How does a small protein hold on to a surface that offers so little to hydrogen-bond with? This site on carbon monoxide dehydrogenase subunit G from Klenkia is mostly leucine and valine, with a few lysines around it. Burying such greasy side chains is favorable, but a binder must match their shape to settle in one orientation.

The target sequence is: MPDTYTVTREVLVAAPPAAVHELLVDFRRWREWSPFEDLDPGMQRRYEGSDVGSTYAWSGSTKAGTGRMELVVADPDRVVVHQQNHKPFRTTSTTTFTLVPVDGATRVTWSGSGTQTGLLRLVGRVVPMEKVLGPVFEKGLARLRERAEGRRS

The starting design, a 65-residue minibinder with three helices, is: MSEKEKALKKIEKVLEEIAKKLGIKASVKAVVDSYFGLLEDDMSVEEALEKLKGFRKELKKAEKQ

Predicted structure:
Amino acid sequence: MPDTYTVTREVLVAAPPAAVHELLVDFRRWREWSPFEDLDPGMQRRYEGSDVGSTYAWSGSTKAGTGRMELVVADPDRVVVHQQNHKPFRTTSTTTFTLVPVDGATRVTWSGSGTQTGLLRLVGRVVPMEKVLGPVFEKGLARLRERAEGRRS
Amino acid sequence: MSEKEKALKKIEKVLEEIAKKLGIKASVKAVVDSYFGLLEDDMSVEEALEKLKGFRKELKKAEKQ
Repeated sequence: MPDTYTVTREVLVAAPPAAVHELLVDFRRWREWSPFEDLDPGMQRRYEGSDVGSTYAWSGSTKAGTGRMELVVADPDRVVVHQQNHKPFRTTSTTTFTLVPVDGATRVTWSGSGTQTGLLRLVGRVVPMEKVLGPVFEKGLARLRERAEGRRS
Repeated sequence: MSEKEKALKKIEKVLEEIAKKLGIKASVKAVVDSYFGLLEDDMSVEEALEKLKGFRKELKKAEKQ
């Protein structure tokens, strides 16, 4: 049986939800904030579309891998992305962002879930995926906040 | 070679032993690069190494039973 993981982090952004939403629903803009985009900056990237049903495919080094994302929900308060990784391992995952207004700011959550099989299942039982992904999510959310608030760093 | 890179190579060796004992056919290097390579600092990588060493020790105990 595969093991299931879920990793969630959040940040409070001093900007309206629309400012954050713009950065999430256009895969071309993920390079502005996502640490995953830094794993192989020169990798091949292919973008198709710009709304629900749009896709992003990449092919990089073993660290960045080869995979594909599809934007499946782009509601004002909820963005959902389905991901298929092909190399080095064939896996699937779901990414969910929620955008909740809070007194003129936005509470943004980044939740990633998926399954681990084979050697990764064993490894995940010893070194949980949260320990690996949590800090990455925190870094990405901090960058997302800075970008949405109009700051650069 | 950075301290993180040294620790990742040690992880690779330990994980190779674990995979062999369990009969798991997989690219250990690919797991190290894609999973442990995401760890942010030397302490997190060292913690992962110690957990894997502990698991290896438990496998040796189970082998004697």

All structures here are computed, and whether a change helps or hurts binding is a prediction that no measurement has confirmed.

At the start, the binder's first helix lies against target L119, L122 and V123, and its third against V126, V127 and K131. The middle helix sets Y35 among target L120, V123, M129 and V132, with hydrogen bonds to the backbone of V127 and M129. Each round makes its mutations in the binder, always from the best design so far.

What do V28->A, A30->D and F36->Y do to the middle helix? They bring a large predicted loss. The mutated positions keep their target neighbors: 28 grazes L119, 30 meets P88 and F89, and 36 meets V123 and V127. Elsewhere, binder V31 gains V123, but L15 loses L119 and L22 loses L122. The first helix may be seated less well, though no single mutation can be blamed.

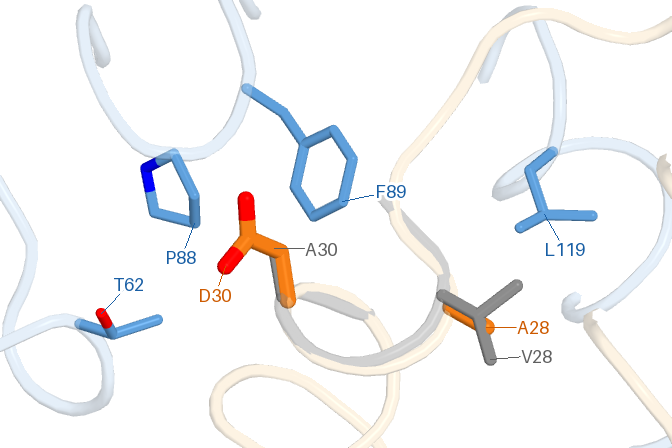
A30->D and V28->A are shown with old side chains gray, new ones orange, and target T62, P88, F89 and L119 blue. Only one of the repeated predictions is pictured each time, with dashes for its possible hydrogen bonds; the description keeps to bonds found in a majority of the models.

How about A19->P, E47->D and F55->Y? The variant ranks far worse, and cannot be placed reliably on the target. Binder A19 has no steady contact to lose, but proline tends to break helices. Aspartate shortens the side chain that forms a salt bridge with target K131, and tyrosine adds a hydroxyl beside target L122 and V126. Any of these could contribute.

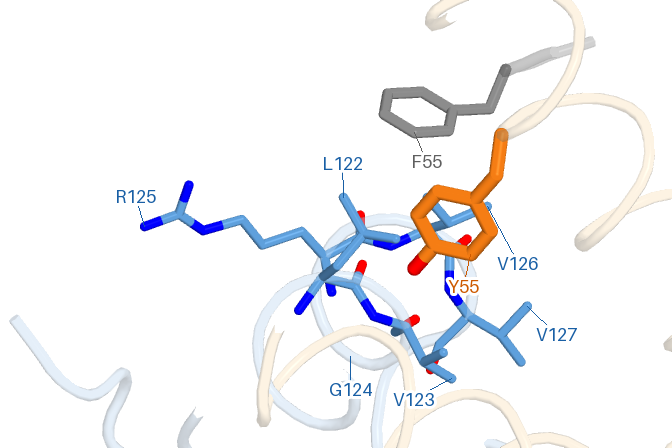
F55->Y is overlaid on the earlier pose, beside target L122 through V127.

Where do A30->G, A48->S and L52->H lead? The modelled interaction gets weaker. G30 only brushes target P88 and F89, while the more polar S48 and H52 let go of target V127 and V126. New contacts, including a hydrogen bond from binder Y35 to target Q116, apparently do not repay the lost nonpolar packing.

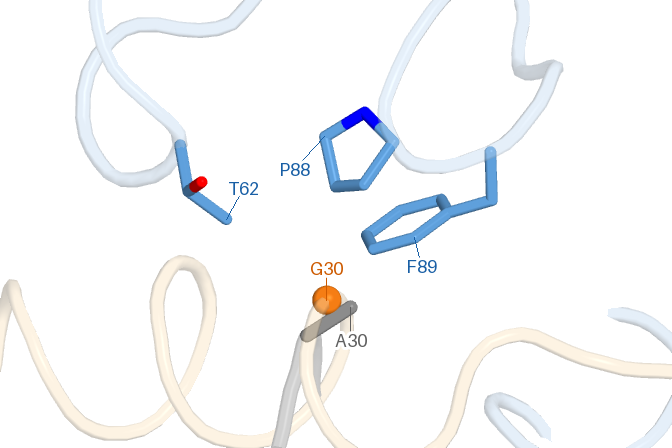
A30->G appears with target T62, P88 and F89.

What follows from I24->T, D33->A and F55->Y? A large predicted loss follows, with no dependable bound structure. Threonine offers target L119 less hydrocarbon than isoleucine does, and alanine has less reach toward target T62. F55->Y has now accompanied two losses, which makes it a suspect without isolating it.

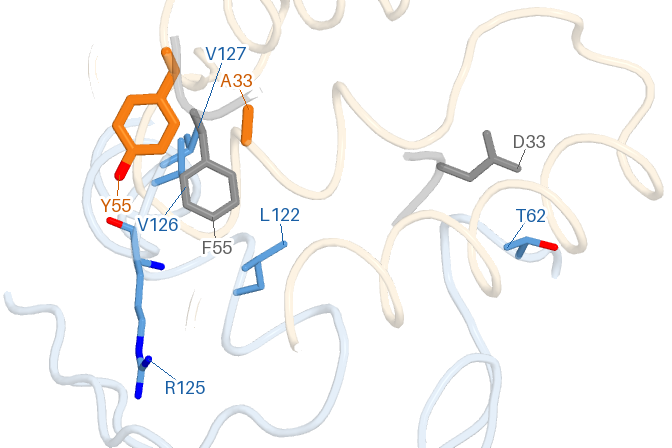
F55->Y and D33->A are laid onto the earlier pose, near target T62, L122, V126 and V127.

And if the mutations are L15->R, I24->M and Y35->F? The design ranks far worse, and its position becomes uncertain. Arginine brings a charge to where leucine rests on target L119 and V123, and methionine gives L119 a more flexible partner. Phenylalanine keeps the ring at 35 but lacks the hydroxyl, so it presumably forfeits the hydrogen bonds to the target backbone.

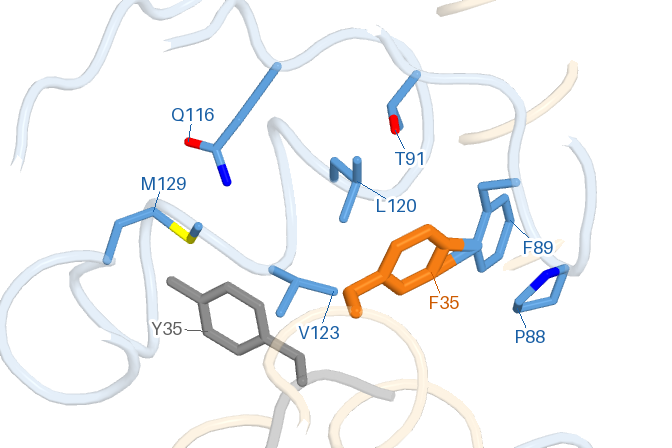
Y35->F is drawn among target F89, Q116, L120, V123 and M129.

What happens with larger rings, as in L15->F, S27->F and Y35->W? The modelled interaction gets much weaker, and no clear arrangement emerges. Binder S27 only skims target F89, but L15 and Y35 already sit against the target around V123. Extra bulk there may cause crowding, and tryptophan cannot put a hydrogen-bond donor where tyrosine does.

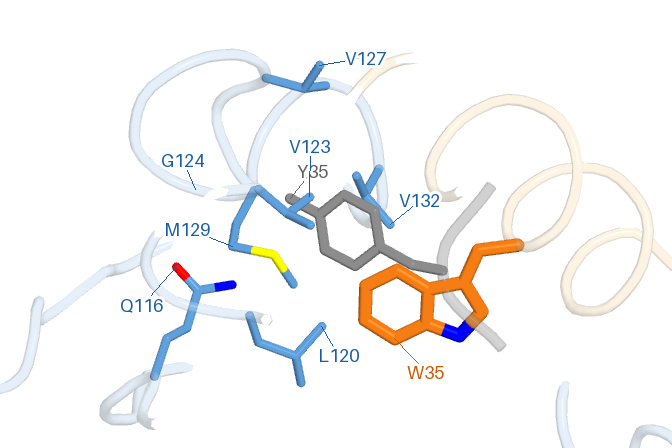
Y35->W is shown with target L120, V123, V127, M129 and V132.

How does the binder take F36->L, E47->D and K51->M? It ranks far worse, with no trustworthy contacts to inspect. In the starting design, binder F36 covers target V123 and V127, K51 lies along V126 and V127, and E47 pairs with K131. Leucine and methionine are both hydrophobic, so lost shape or reach may matter more here than greasiness.

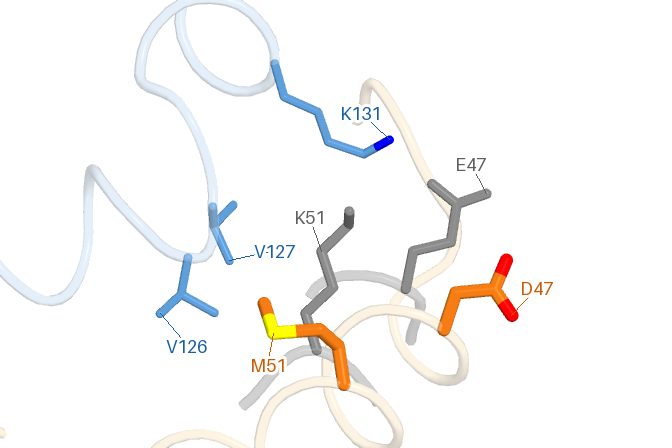
K51->M and E47->D are superimposed on the earlier pose, with target V126, V127 and K131.

What should we expect of L15->M, A30->T and A48->K? The result is a large predicted loss, and the complex is poorly defined. The alanines at 30 and 48 lie against target P88 and F89 and against V127, respectively, where bigger replacements may not fit. Lysine might also repel target K131, and methionine reshapes the contact with L119 and V123.

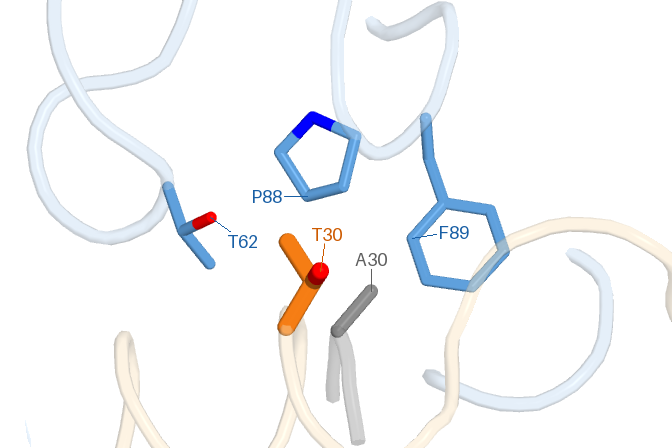
A30->T sits beside target T62, P88 and F89.

Which way do F36->R, E40->D and K51->E move the design? It ranks far worse and finds no convincing placement. Binder E40 makes only glancing contact near target K139, so shortening it seems the mildest change. Arginine in place of a ring on target V123 and V127 is a likelier cost, and glutamate offers V126 and V127 a shorter hydrocarbon stem than lysine.

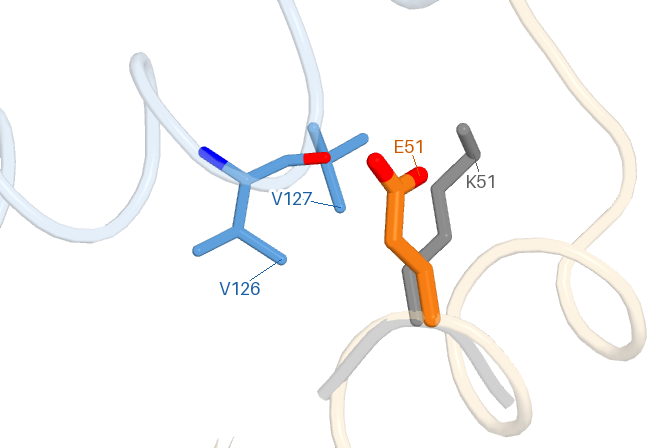
K51->E is mapped onto the earlier pose, next to target V126 and V127.

What comes of L15->F, L22->P and A48->G? The modelled interaction is much weaker, and its geometry is unresolved. Proline replaces a leucine touching target L122, and glycine removes the methyl group touching V127. Both tend to destabilize helices, so we cannot tell how much the ring facing target L119 and V123 matters.

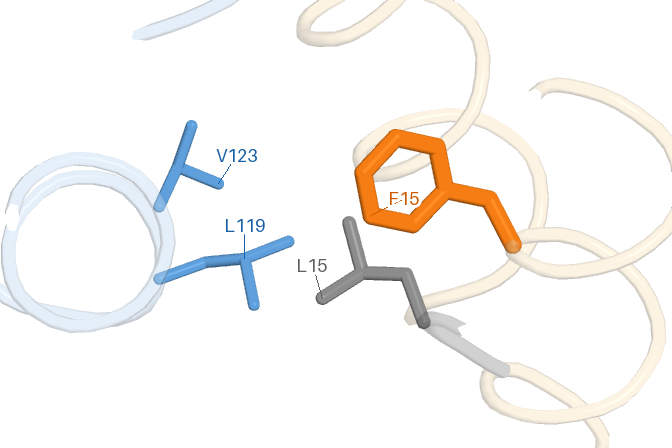
L15->F is pictured with target L119 and V123.

And what of L15->I, L22->A and L39->I? These give a predicted gain. I15 keeps target L119 and V123, I39 keeps V132, and A22 nearly withdraws from L122. Binder A19 now reaches L119, while K51 loses V127. The first helix may settle more comfortably with these aliphatic side chains, although the contacts do not single out a cause. All three mutations are carried forward into the best design so far.

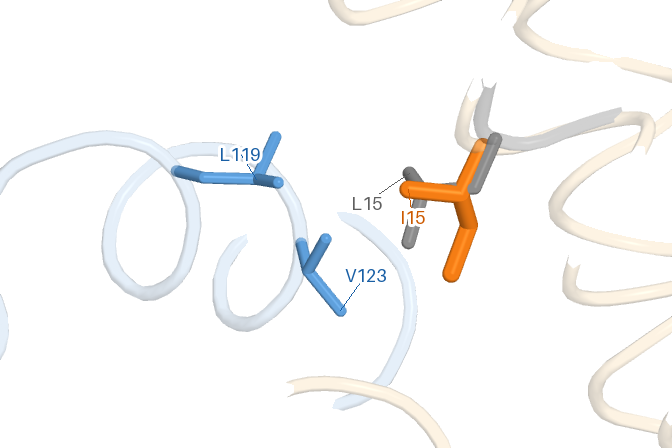
L15->I faces target L119 and V123.

On this new background, how do E47->Q, K51->L and F55->M fare? They rank far worse. L51 gains target V127, but M55 keeps V126 without L122, Q47 loses a faint contact with K131, and binder A48 leaves V127. Binder Y35 trades its hydrogen bond to the M129 backbone for one to Q116, and E40 switches from target K139 to K63. Poorer seating of the third helix is a plausible explanation.

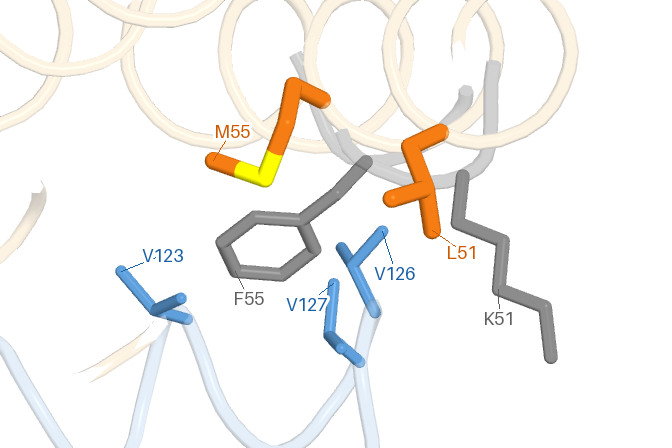
F55->M and K51->L appear with target V123, V126 and V127, with the old binder laid onto the new pose.

What is the effect of A26->I, Y35->T and E47->Q? It is a large predicted loss, leaving no reliable model of the complex. Threonine has a hydroxyl, but is probably too short to span target L120, V123, V127, M129 and V132 or reach the backbone as tyrosine does. Added bulk beside target L119 and the lost charge near K131 may contribute too.

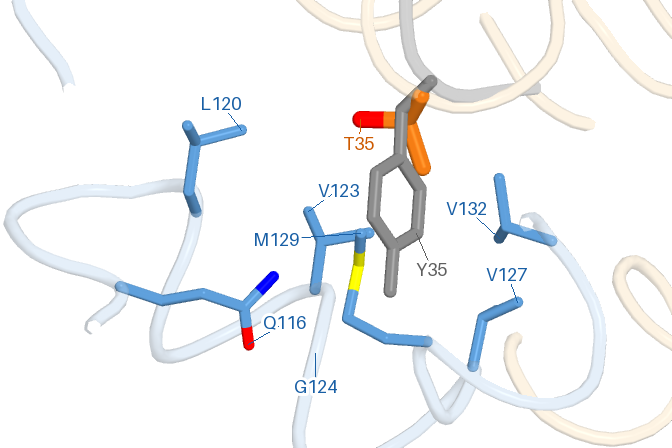
Y35->T is seen amid target L120, V123, V127, M129 and V132.

How do G37->S, K51->Y and L52->F compare? The modelled interaction gets far weaker, and the binder's placement is in doubt. The backbone of G37 hydrogen-bonds to target K63, an approach that a side chain could obstruct. L52 already meets target V126 and V127, so a ring there, next to another at 51, might crowd them. This round cannot separate those possibilities.

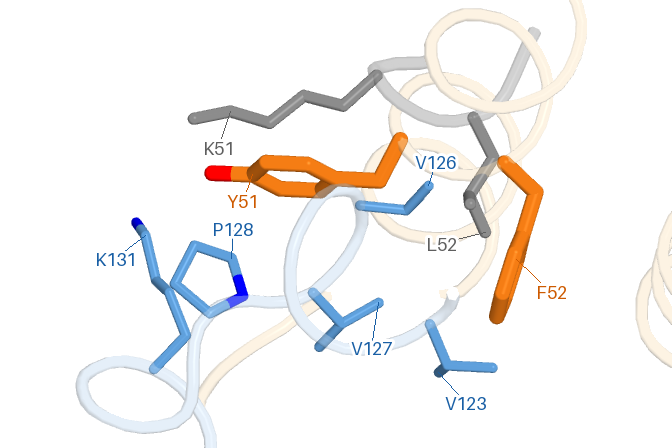
K51->Y and L52->F are displayed with target V123, V126, V127 and P128.

What if the set is E17->K, D33->E and K51->Y? This design ranks better. Where lysine only grazes target V126, Y51 rests on V127, a suitable partner for an aromatic face. E33 keeps target T62, and position 17 stays out of steady contact. Binder E40 and D42 gain salt bridges to target K63 and K139, although Y35 loses its hydrogen bond to M129. Either the ring or the charge pairs could explain the gain, and the previous loss is evidently not an inevitable result of Y51. All three mutations join the best design so far.

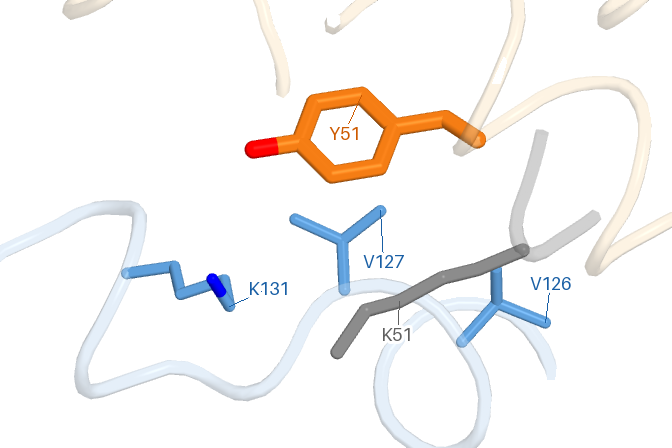
K51->Y is shown near target V126, V127 and K131.

Where do V14->T, A30->D and S44->T leave us? The ranking is about the same, and the mutations are not kept. Positions 14 and 44 have no steady target contact before or after. D30 keeps target P88 and adds T62, while binder E40 loses its bridge to K63. Aspartate at 30 is tolerated in this setting, which cautions against blaming it for the first round.

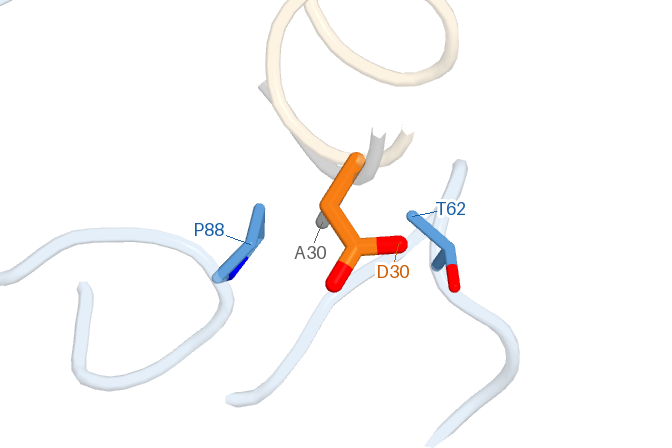
A30->D is drawn next to target T62 and P88.

What do I15->R, L38->M and Y51->K bring? They bring a large predicted loss, with no settled binding geometry. Arginine again puts charge at a position facing target L119 and V123, and lysine removes the ring from V127. Methionine replaces a leucine nestled against the target's F36, L39, V132 and V136, so each mutation risks some hydrophobic packing.

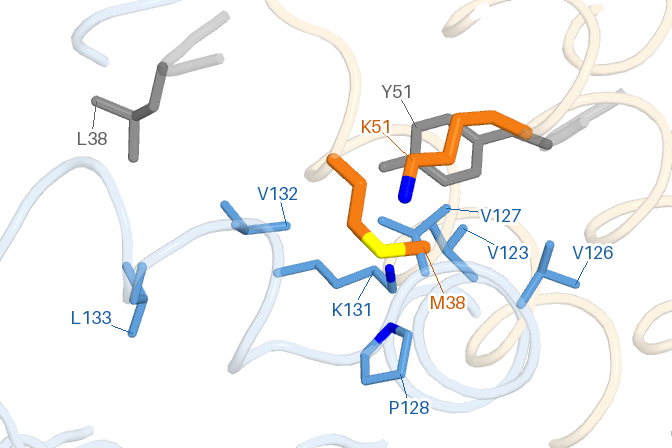
L38->M and Y51->K are placed on the earlier pose, with target V126, V127, K131 and V132.

How does the interface respond to V31->W, Y35->L and Y51->F? The modelled interaction becomes much weaker. W31 adds target L120 and V123 to its contacts, and F51 adds V126. L35, however, retains only V132 and makes no backbone hydrogen bond, while binder A30, S34 and F36 lose target P88, F89 and V127, respectively. Extra packing nearby seems unable to replace what tyrosine supplies.

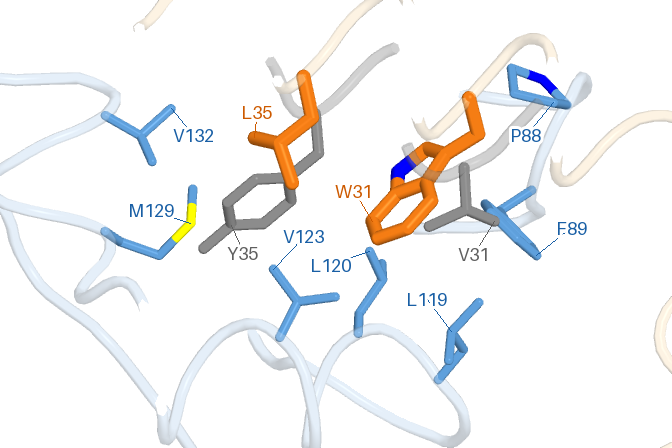
Y35->L and V31->W appear among target F89, L119, L120, V123 and V132.

The best design overall comes from round 15 and ranks far better than the start, with a confidently predicted interface. It carries L15->I, E17->K, L22->A, D33->E, L39->I and K51->Y.

Its sequence is: MSEKEKALKKIEKVIEKIAKKAGIKASVKAVVESYFGLIEDDMSVEEALEYLKGFRKELKKAEKQ

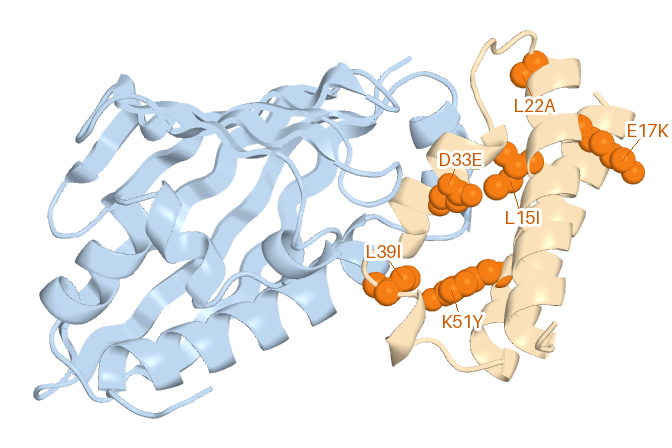
The whole final complex has the target in pale blue and the binder in pale orange, with side chains that differ from the start as orange spheres.

So what does this target want from a binder? The predictions favor a tyrosine at position 35, with its ring among target L120, V123, V127, M129 and V132 and a hydrogen bond to the backbone of V127. On a greasy surface, the backbone can supply the polar partner that side chains lack. Every variant replacing Y35 ranks far worse, though always with other mutations present.

Around that center, the predictions favor aliphatic side chains: binder I15, I24, A26 and V31 toward target L119, and L38 and I39 toward V132. Binder rings at 36, 51 and 55 cover target V127, with F55 also reaching V123 and V126. At the rim, acidic E40 and D42 pair with target K63 and K139, although the E40 bridge appears dispensable.

The changes to avoid, as far as grouped mutations can show, are arginine at the hydrophobic positions 15 and 36, proline within the first helix, a ring at 15, and replacements for A48 or F55. Above all, the predictions favor keeping the tyrosine at 35 and surrounding it with nonpolar side chains that match the target's shape.